Side-chain choices in a minibinder for a Weissella bacteriocin immunity protein

The starting design is a helical minibinder of 89 residues, modelled with its third helix lying against a bacteriocin immunity protein from Weissella.

Target sequence: MFFNKQRRIDRLERAQVLDAVMGLQQVLNEADVINELLLVAQRVATRMERGEDARRWANRLVAYIDFSVFNRTFTLPDGAAPYVAQLREIGKLAGVNGAYRTDYGSAAQF

Starting binder: MKKSIEKSEKLLREIIVLLEKGDPADNPTIRAKLDEIKALLSGFPKGVRLSLSILAVLIIMAIGSEPDPELLQDVKYAINKFIKLLKSQ

Structure prediction before any mutation:
Amino acid sequence: MFFNKQRRIDRLERAQVLDAVMGLQQVLNEADVINELLLVAQRVATRMERGEDARRWANRLVAYIDFSVFNRTFTLPDGAAPYVAQLREIGKLAGVNGAYRTDYGSAAQF
Amino acid sequence: MKKSIEKSEKLLREIIVLLEKGDPADNPTIRAKLDEIKALLSGFPKGVRLSLSILAVLIIMAIGSEPDPELLQDVKYAINKFIKLLKSQ
């Protein structure tokens, strides 16, 4: 019944995550900001191109960013905000991850 | 330490009230309360500070997106679990 609609939604969400991580990378590069987030963003982009779950990887990416900013590991330039907000809207659809992970701030999860 | 726990619990319960209200205008207030809790607990064990960071991620996700009743219930549960952790210190 909803098969074609769900496939279209999945495709749109992957495109939105890809657009957001590319915009995030651009802003970080222009601000001469840390390489680790650039690498993480690229890995998420690659996962979107491979057709992986947009909601899951947006959730993990946003959690990594929010954890790092909350703990002052890095700061984000102001231009990053709309891209992080876009990722957050999609990432929340994965739900509050039911597992308490210990890798929130780890780039290795990507 | 006892005074910091009491203040942090009060702030966390205030965050619950604001989350239930669901008014985006309160989101900067919620963020400010989280920063205050972080400062109050800065001398606490690593496990407590990590738990606060995980909780903050959940709260920031909830206030940074459109309202979701299931997410709200999960966040409230996580807040209450963290309060129990604080009281066990």

Binder Val57 sits centrally, against target Ala63, Asp66, Phe67 and Tyr104. To one side, binder Lys38, Leu52, Ser53 and Ala56 surround target Phe70. To the other, the loop after helix 3 meets target Glu89 and Lys92. All structures and effects described here are model predictions, untested by experiment. Each step mutates the template, meaning the best binder so far, and is judged against it.

1. Problem: Leu71, in binder helix 4, rests against target Val96. What does Leu71→Ala do? Solution: It is predicted to diminish binding, so leucine stays. No reliable pose emerges, perhaps because alanine is too short to cover the valine.

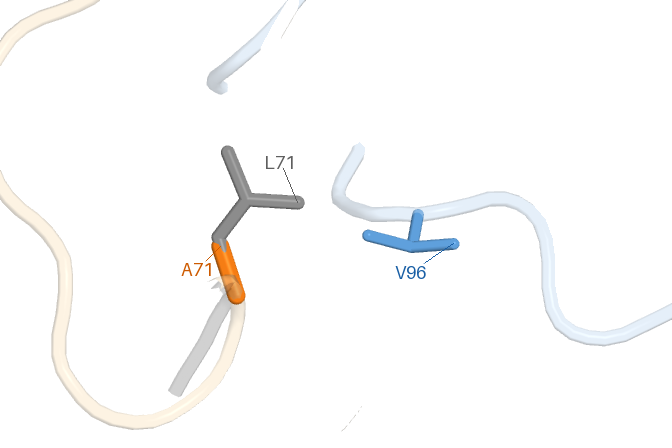
Leu71→Ala overlaid on the template's pose near target Val96, with the old side chain gray, the new one orange and target residues blue. These views use one predicted model apiece and draw its polar contacts as dashes; only those that persist from model to model count as bonds in the text.

2. Problem: Ala78, also in helix 4, makes no lasting contact with the target. How does Ala78→Glu fare? Solution: It is predicted to boost binding greatly and enters the template. Glu78 hydrogen-bonds to target Tyr100, suggesting that the longer, polar side chain reaches a partner unavailable to alanine.

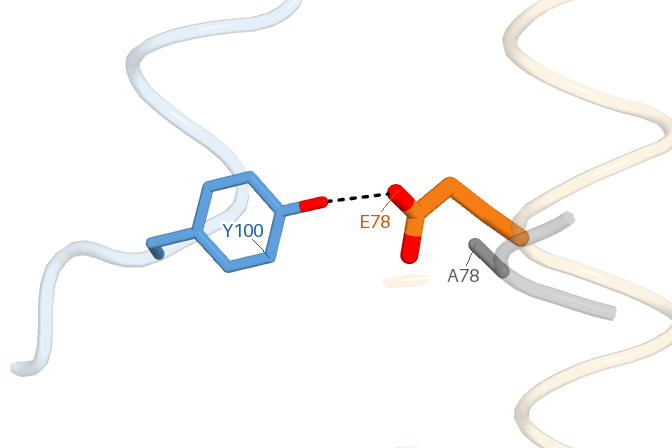
Ala78→Glu beside target Tyr100.

3. Problem: In helix 3, Val57 touches target Ala63, Asp66 and Phe67, and binder Ile60 touches the same aspartate. What follows from Val57→Met with Ile60→Phe? Solution: The predicted effect is strongly negative, and both are dropped. The binder cannot be placed with confidence. Extra bulk may crowd this central patch, though either mutation could be responsible.

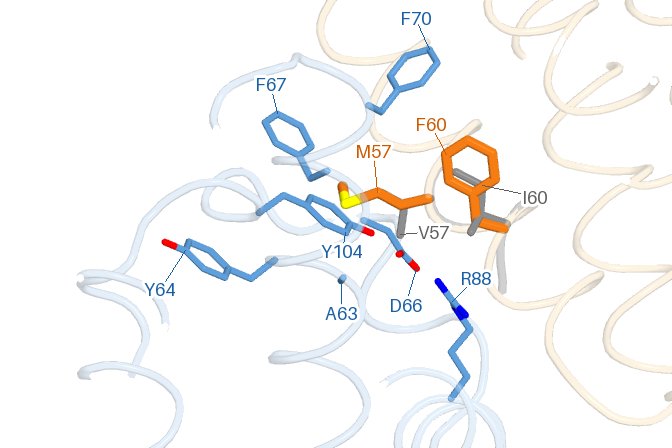
Val57→Met and Ile60→Phe overlaid on the template's pose, near target Ala63, Asp66 and Phe67.

4. Problem: Leu52, in helix 3, lies against target Phe70. What is the effect of Leu52→Met? Solution: The variant is predicted to bind far worse and is discarded. Met52 only grazes the ring, although binder Leu58 gains contact with target Tyr100. Leucine's branched shape probably fits here better than a flexible, unbranched chain.

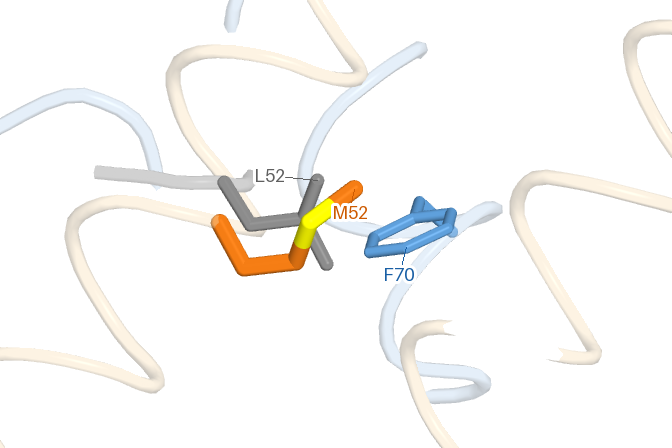
Leu52→Met beside target Phe70.

5. Problem: Lys38, in helix 2, leans on target Phe70 and hydrogen-bonds to its backbone, close to the target's like-charged Arg72. What does Lys38→Phe bring? Solution: It is predicted to be highly damaging, so lysine remains. The pose becomes uncertain. A phenyl ring cannot donate that hydrogen bond, which may matter more than relieving charge repulsion.

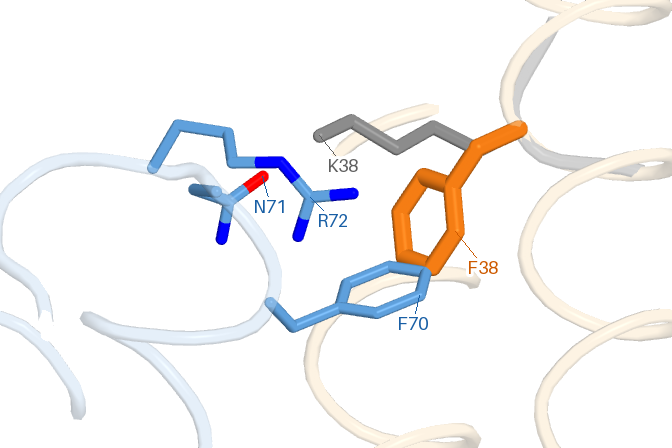
Lys38→Phe overlaid on the template's pose, near target Phe70, Asn71 and Arg72.

6. Problem: Along helix 3, Leu50 contacts target Phe67, while Leu58 contacts target Val96 and Ala99. How do Leu50→Tyr and Leu58→Ile fare together? Solution: The pair underperforms in silico and is not kept. Tyr50 retains target Phe67 and hydrogen-bonds to the backbone of target Thr102, while Ile58 shifts to target Arg101. Binder Met61 and Ser65 lose target Lys92, and binder Glu66 loses its backbone bond to target Glu89. Those losses may outweigh the gains.

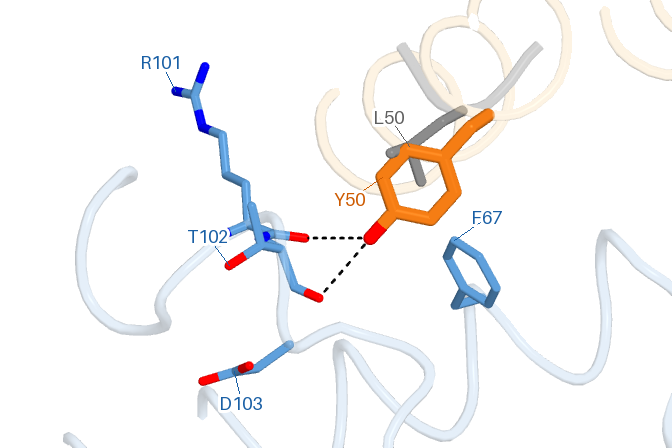
Leu50→Tyr with target Phe67, Arg101, Thr102 and Asp103.

7. Problem: Binder Leu52 sits against target Phe70. What happens with Leu52→Phe? Solution: Binding is predicted to diminish sharply, and the template stands. No dependable pose is found. Taken with the methionine result, this suggests that the position needs leucine's shape as well as its hydrophobicity.

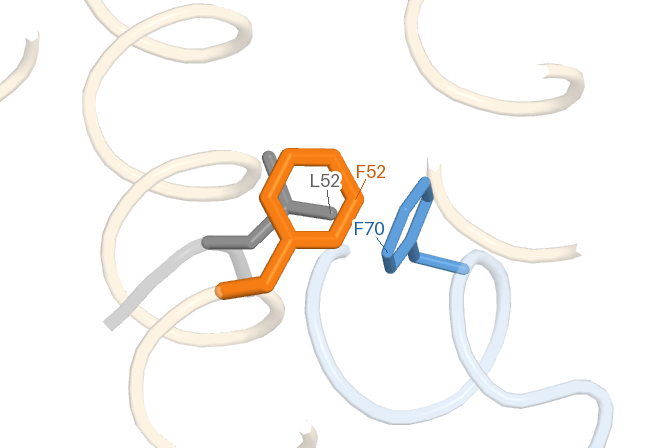
Leu52→Phe beside target Phe70.

8. Problem: Asp35 in helix 2 skims target Phe70 and Arg72, and Gly64, ending helix 3, skims target Arg88. What comes of Asp35→Asn with Gly64→Glu? Solution: The predicted effect is negative, and neither is retained. Asn35 only brushes target Phe70. Glu64 settles against target Arg88, but binder Leu58 loses target Val96, a possible cost of accommodating the new side chain.

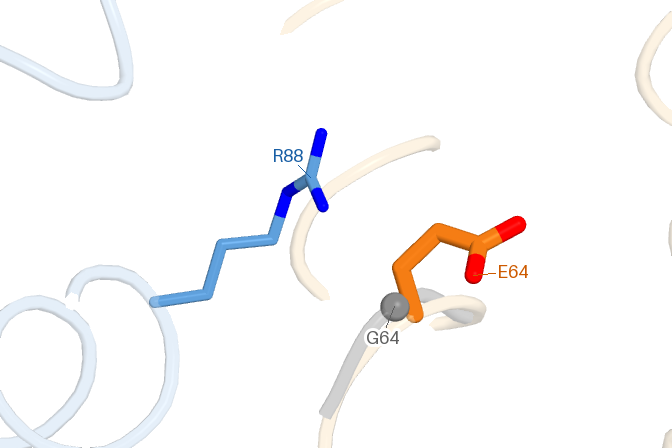
Gly64→Glu in the double mutant, beside target Arg88.

9. Problem: Binder Gly64 scarcely reaches target Arg88. What does Gly64→Glu do alone? Solution: It underperforms heavily in silico and is set aside. Glu64 again meets the oppositely charged arginine, so the contacts do not explain the result. Glycine's backbone freedom may matter where the helix ends, and Asp35→Asn apparently softens the penalty in step 8.

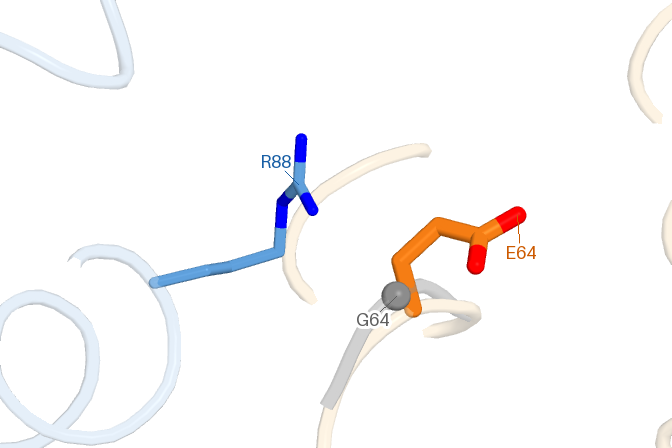
Gly64→Glu alone, beside target Arg88.

10. Problem: In the current template, Leu50 touches target Phe67 and Leu71 touches target Lys92. What results from Leu50→Tyr with Leu71→Tyr? Solution: The pair is predicted to bind far better and becomes the template. Both contacts persist. Tyr50 adds packing against target Thr102 and hydrogen bonds to the target backbone at Arg101 and Thr102, while Tyr71 spreads onto target Gly95 and Val96. Broad rings and a hydroxyl group plausibly suit this target loop, but neither mutation is tested alone.

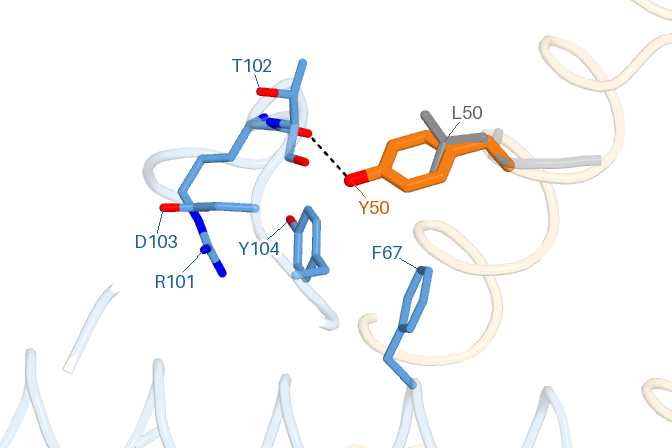
Leu50→Tyr with target Phe67 and Arg101 through Tyr104.

11. Problem: Binder Lys38 and Leu52 both contact target Phe70, the lysine also bonding to its backbone. How does Lys38→Ile with Leu52→Met perform? Solution: The combination is predicted to be very damaging and is rejected. Ile38 keeps the packing without the hydrogen bond, while Met52 and binder Ser53 lose hold of target Phe70. Extra backbone bonds from binder Tyr50 seemingly cannot compensate. Given step 4, methionine alone might explain the drop.

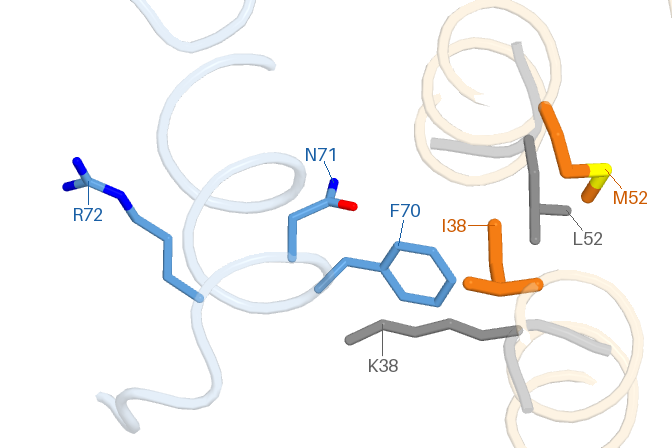
Lys38→Ile and Leu52→Met with target Phe70, Asn71 and Arg72.

12. Problem: Asp68, in the binder loop after helix 3, lightly touches target Lys92 and Leu93. What does Asp68→Gln do? Solution: It is predicted to bind worse, so aspartate stays. Gln68 is equally peripheral, but other contacts slip, including binder Tyr50's bond to target Arg101. Removing a negative charge near the target lysine may contribute.

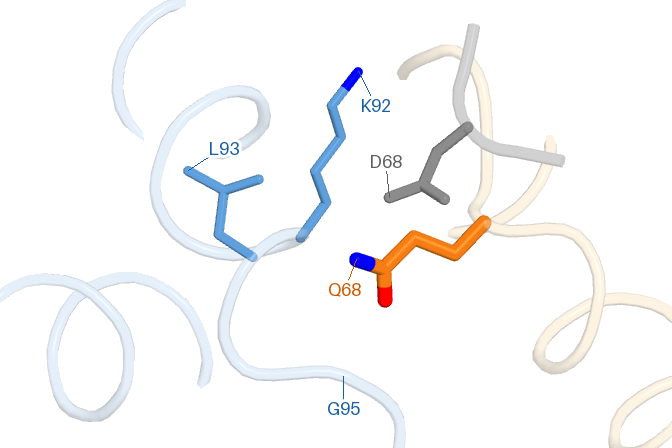
Asp68→Gln with target Lys92, Leu93 and Gly95.

13. Problem: Binder Gly64 now lies at the fringe of target Glu89 and Lys92. How does Gly64→Asn fare? Solution: It underperforms in silico and is dropped. Asn64 meets target Arg88 and the adjoining binder loop gains contacts, which leaves the decline unexplained. As with glutamate, a backbone preference for glycine is plausible.

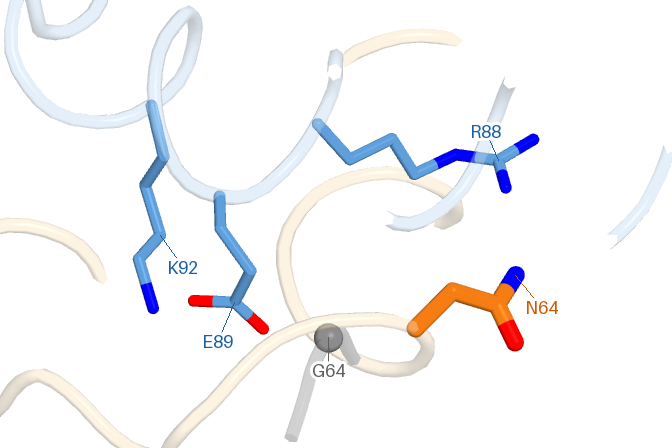
Gly64→Asn with target Arg88, Glu89 and Lys92.

14. Problem: Binder Val57 nestles against target Ala63, Asp66 and Phe67, and the backbone of binder loop residue Glu66 bonds to target Glu89 and Lys92. What follows from Val57→Leu with Glu66→Met? Solution: The predicted effect is strongly negative, leaving the template unchanged. No trustworthy pose results. As in step 3, enlarging Val57 may cause crowding, but a second mutation again clouds the cause.

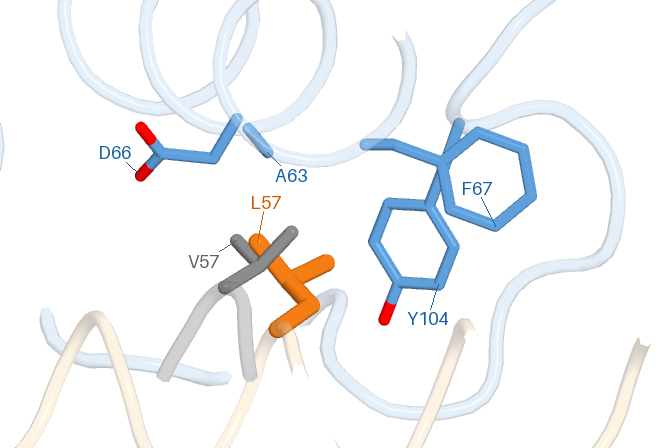
Val57→Leu overlaid on the template's pose, near target Ala63, Asp66, Phe67 and Tyr104.

15. Problem: Met61, in helix 3, lies among target Val62, Arg88 and Lys92. What is the effect of Met61→Glu? Solution: It is predicted to diminish binding greatly, so methionine remains. Of those three partners, Glu61 keeps only the valine, and it approaches target Asp66. Charge repulsion and lost nonpolar packing are likely causes.

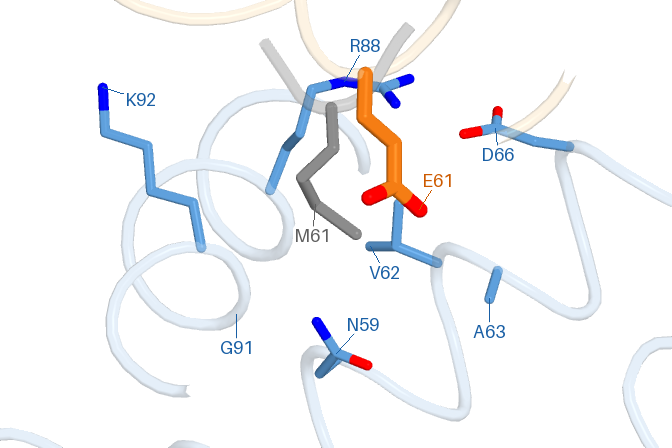
Met61→Glu with target Val62, Asp66, Arg88 and Lys92.

16. Problem: Ile54, in helix 3, contacts target Ala99 and Tyr104, while binder Glu66 bonds through its backbone to target Glu89 and Lys92. How do Ile54→Val and Glu66→Thr fare? Solution: Together they outperform the template in silico and are kept. Those contacts all survive, Thr66 adds a hydrogen bond to target Glu89, and binder Ser65 regains target Lys92. A hydroxyl may suit the acidic neighbour better than a carboxylate does, though the two mutations' contributions cannot be separated.

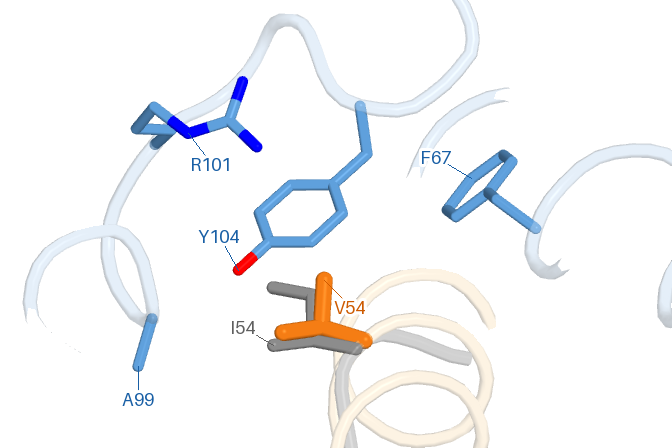
Ile54→Val with target Phe67, Ala99, Arg101 and Tyr104.

The best design overall carries Leu50→Tyr, Ile54→Val, Glu66→Thr, Leu71→Tyr and Ala78→Glu. It is predicted to bind far better than the start, with a confidently modelled interface.

Final binder: MKKSIEKSEKLLREIIVLLEKGDPADNPTIRAKLDEIKALLSGFPKGVRYSLSVLAVLIIMAIGSTPDPEYLQDVKYEINKFIKLLKSQ

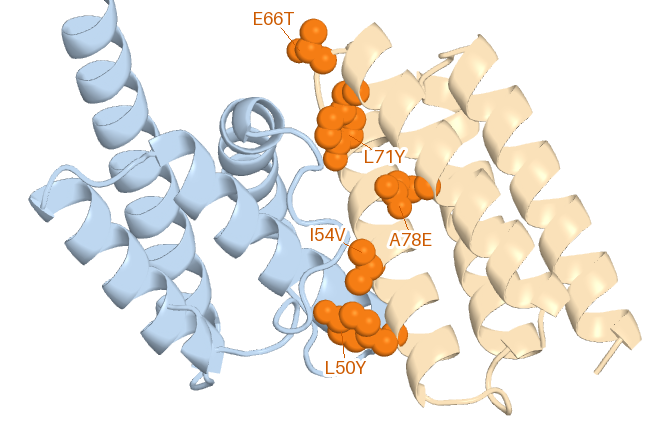
The final complex, with the target pale blue, the binder pale orange and side chains that differ from the start as orange spheres.

Against this target, the predictions favor a closely fitted helix 3: compact Val57 against target Ala63 and Phe67, nonpolar Met61 against target Val62, and Leu52 beside target Phe70, whose backbone accepts a hydrogen bond from binder Lys38. Around that core, they favor side chains that reach the target loop from Gly95 to Tyr104. Binder Glu78, a hydrogen-bond partner for target Tyr100, is the clearest single gain. Binder Tyr50 with Tyr71 is supported as a pair, as is Val54 with Thr66, whose hydroxyl bonds to target Glu89.

On the binder, the predictions argue against replacing Leu52, Lys38 or Gly64, shrinking position 71, swapping Asp68 for glutamine, or putting an acid at 61. Added bulk at 57 also looks risky, though it appears only alongside other mutations.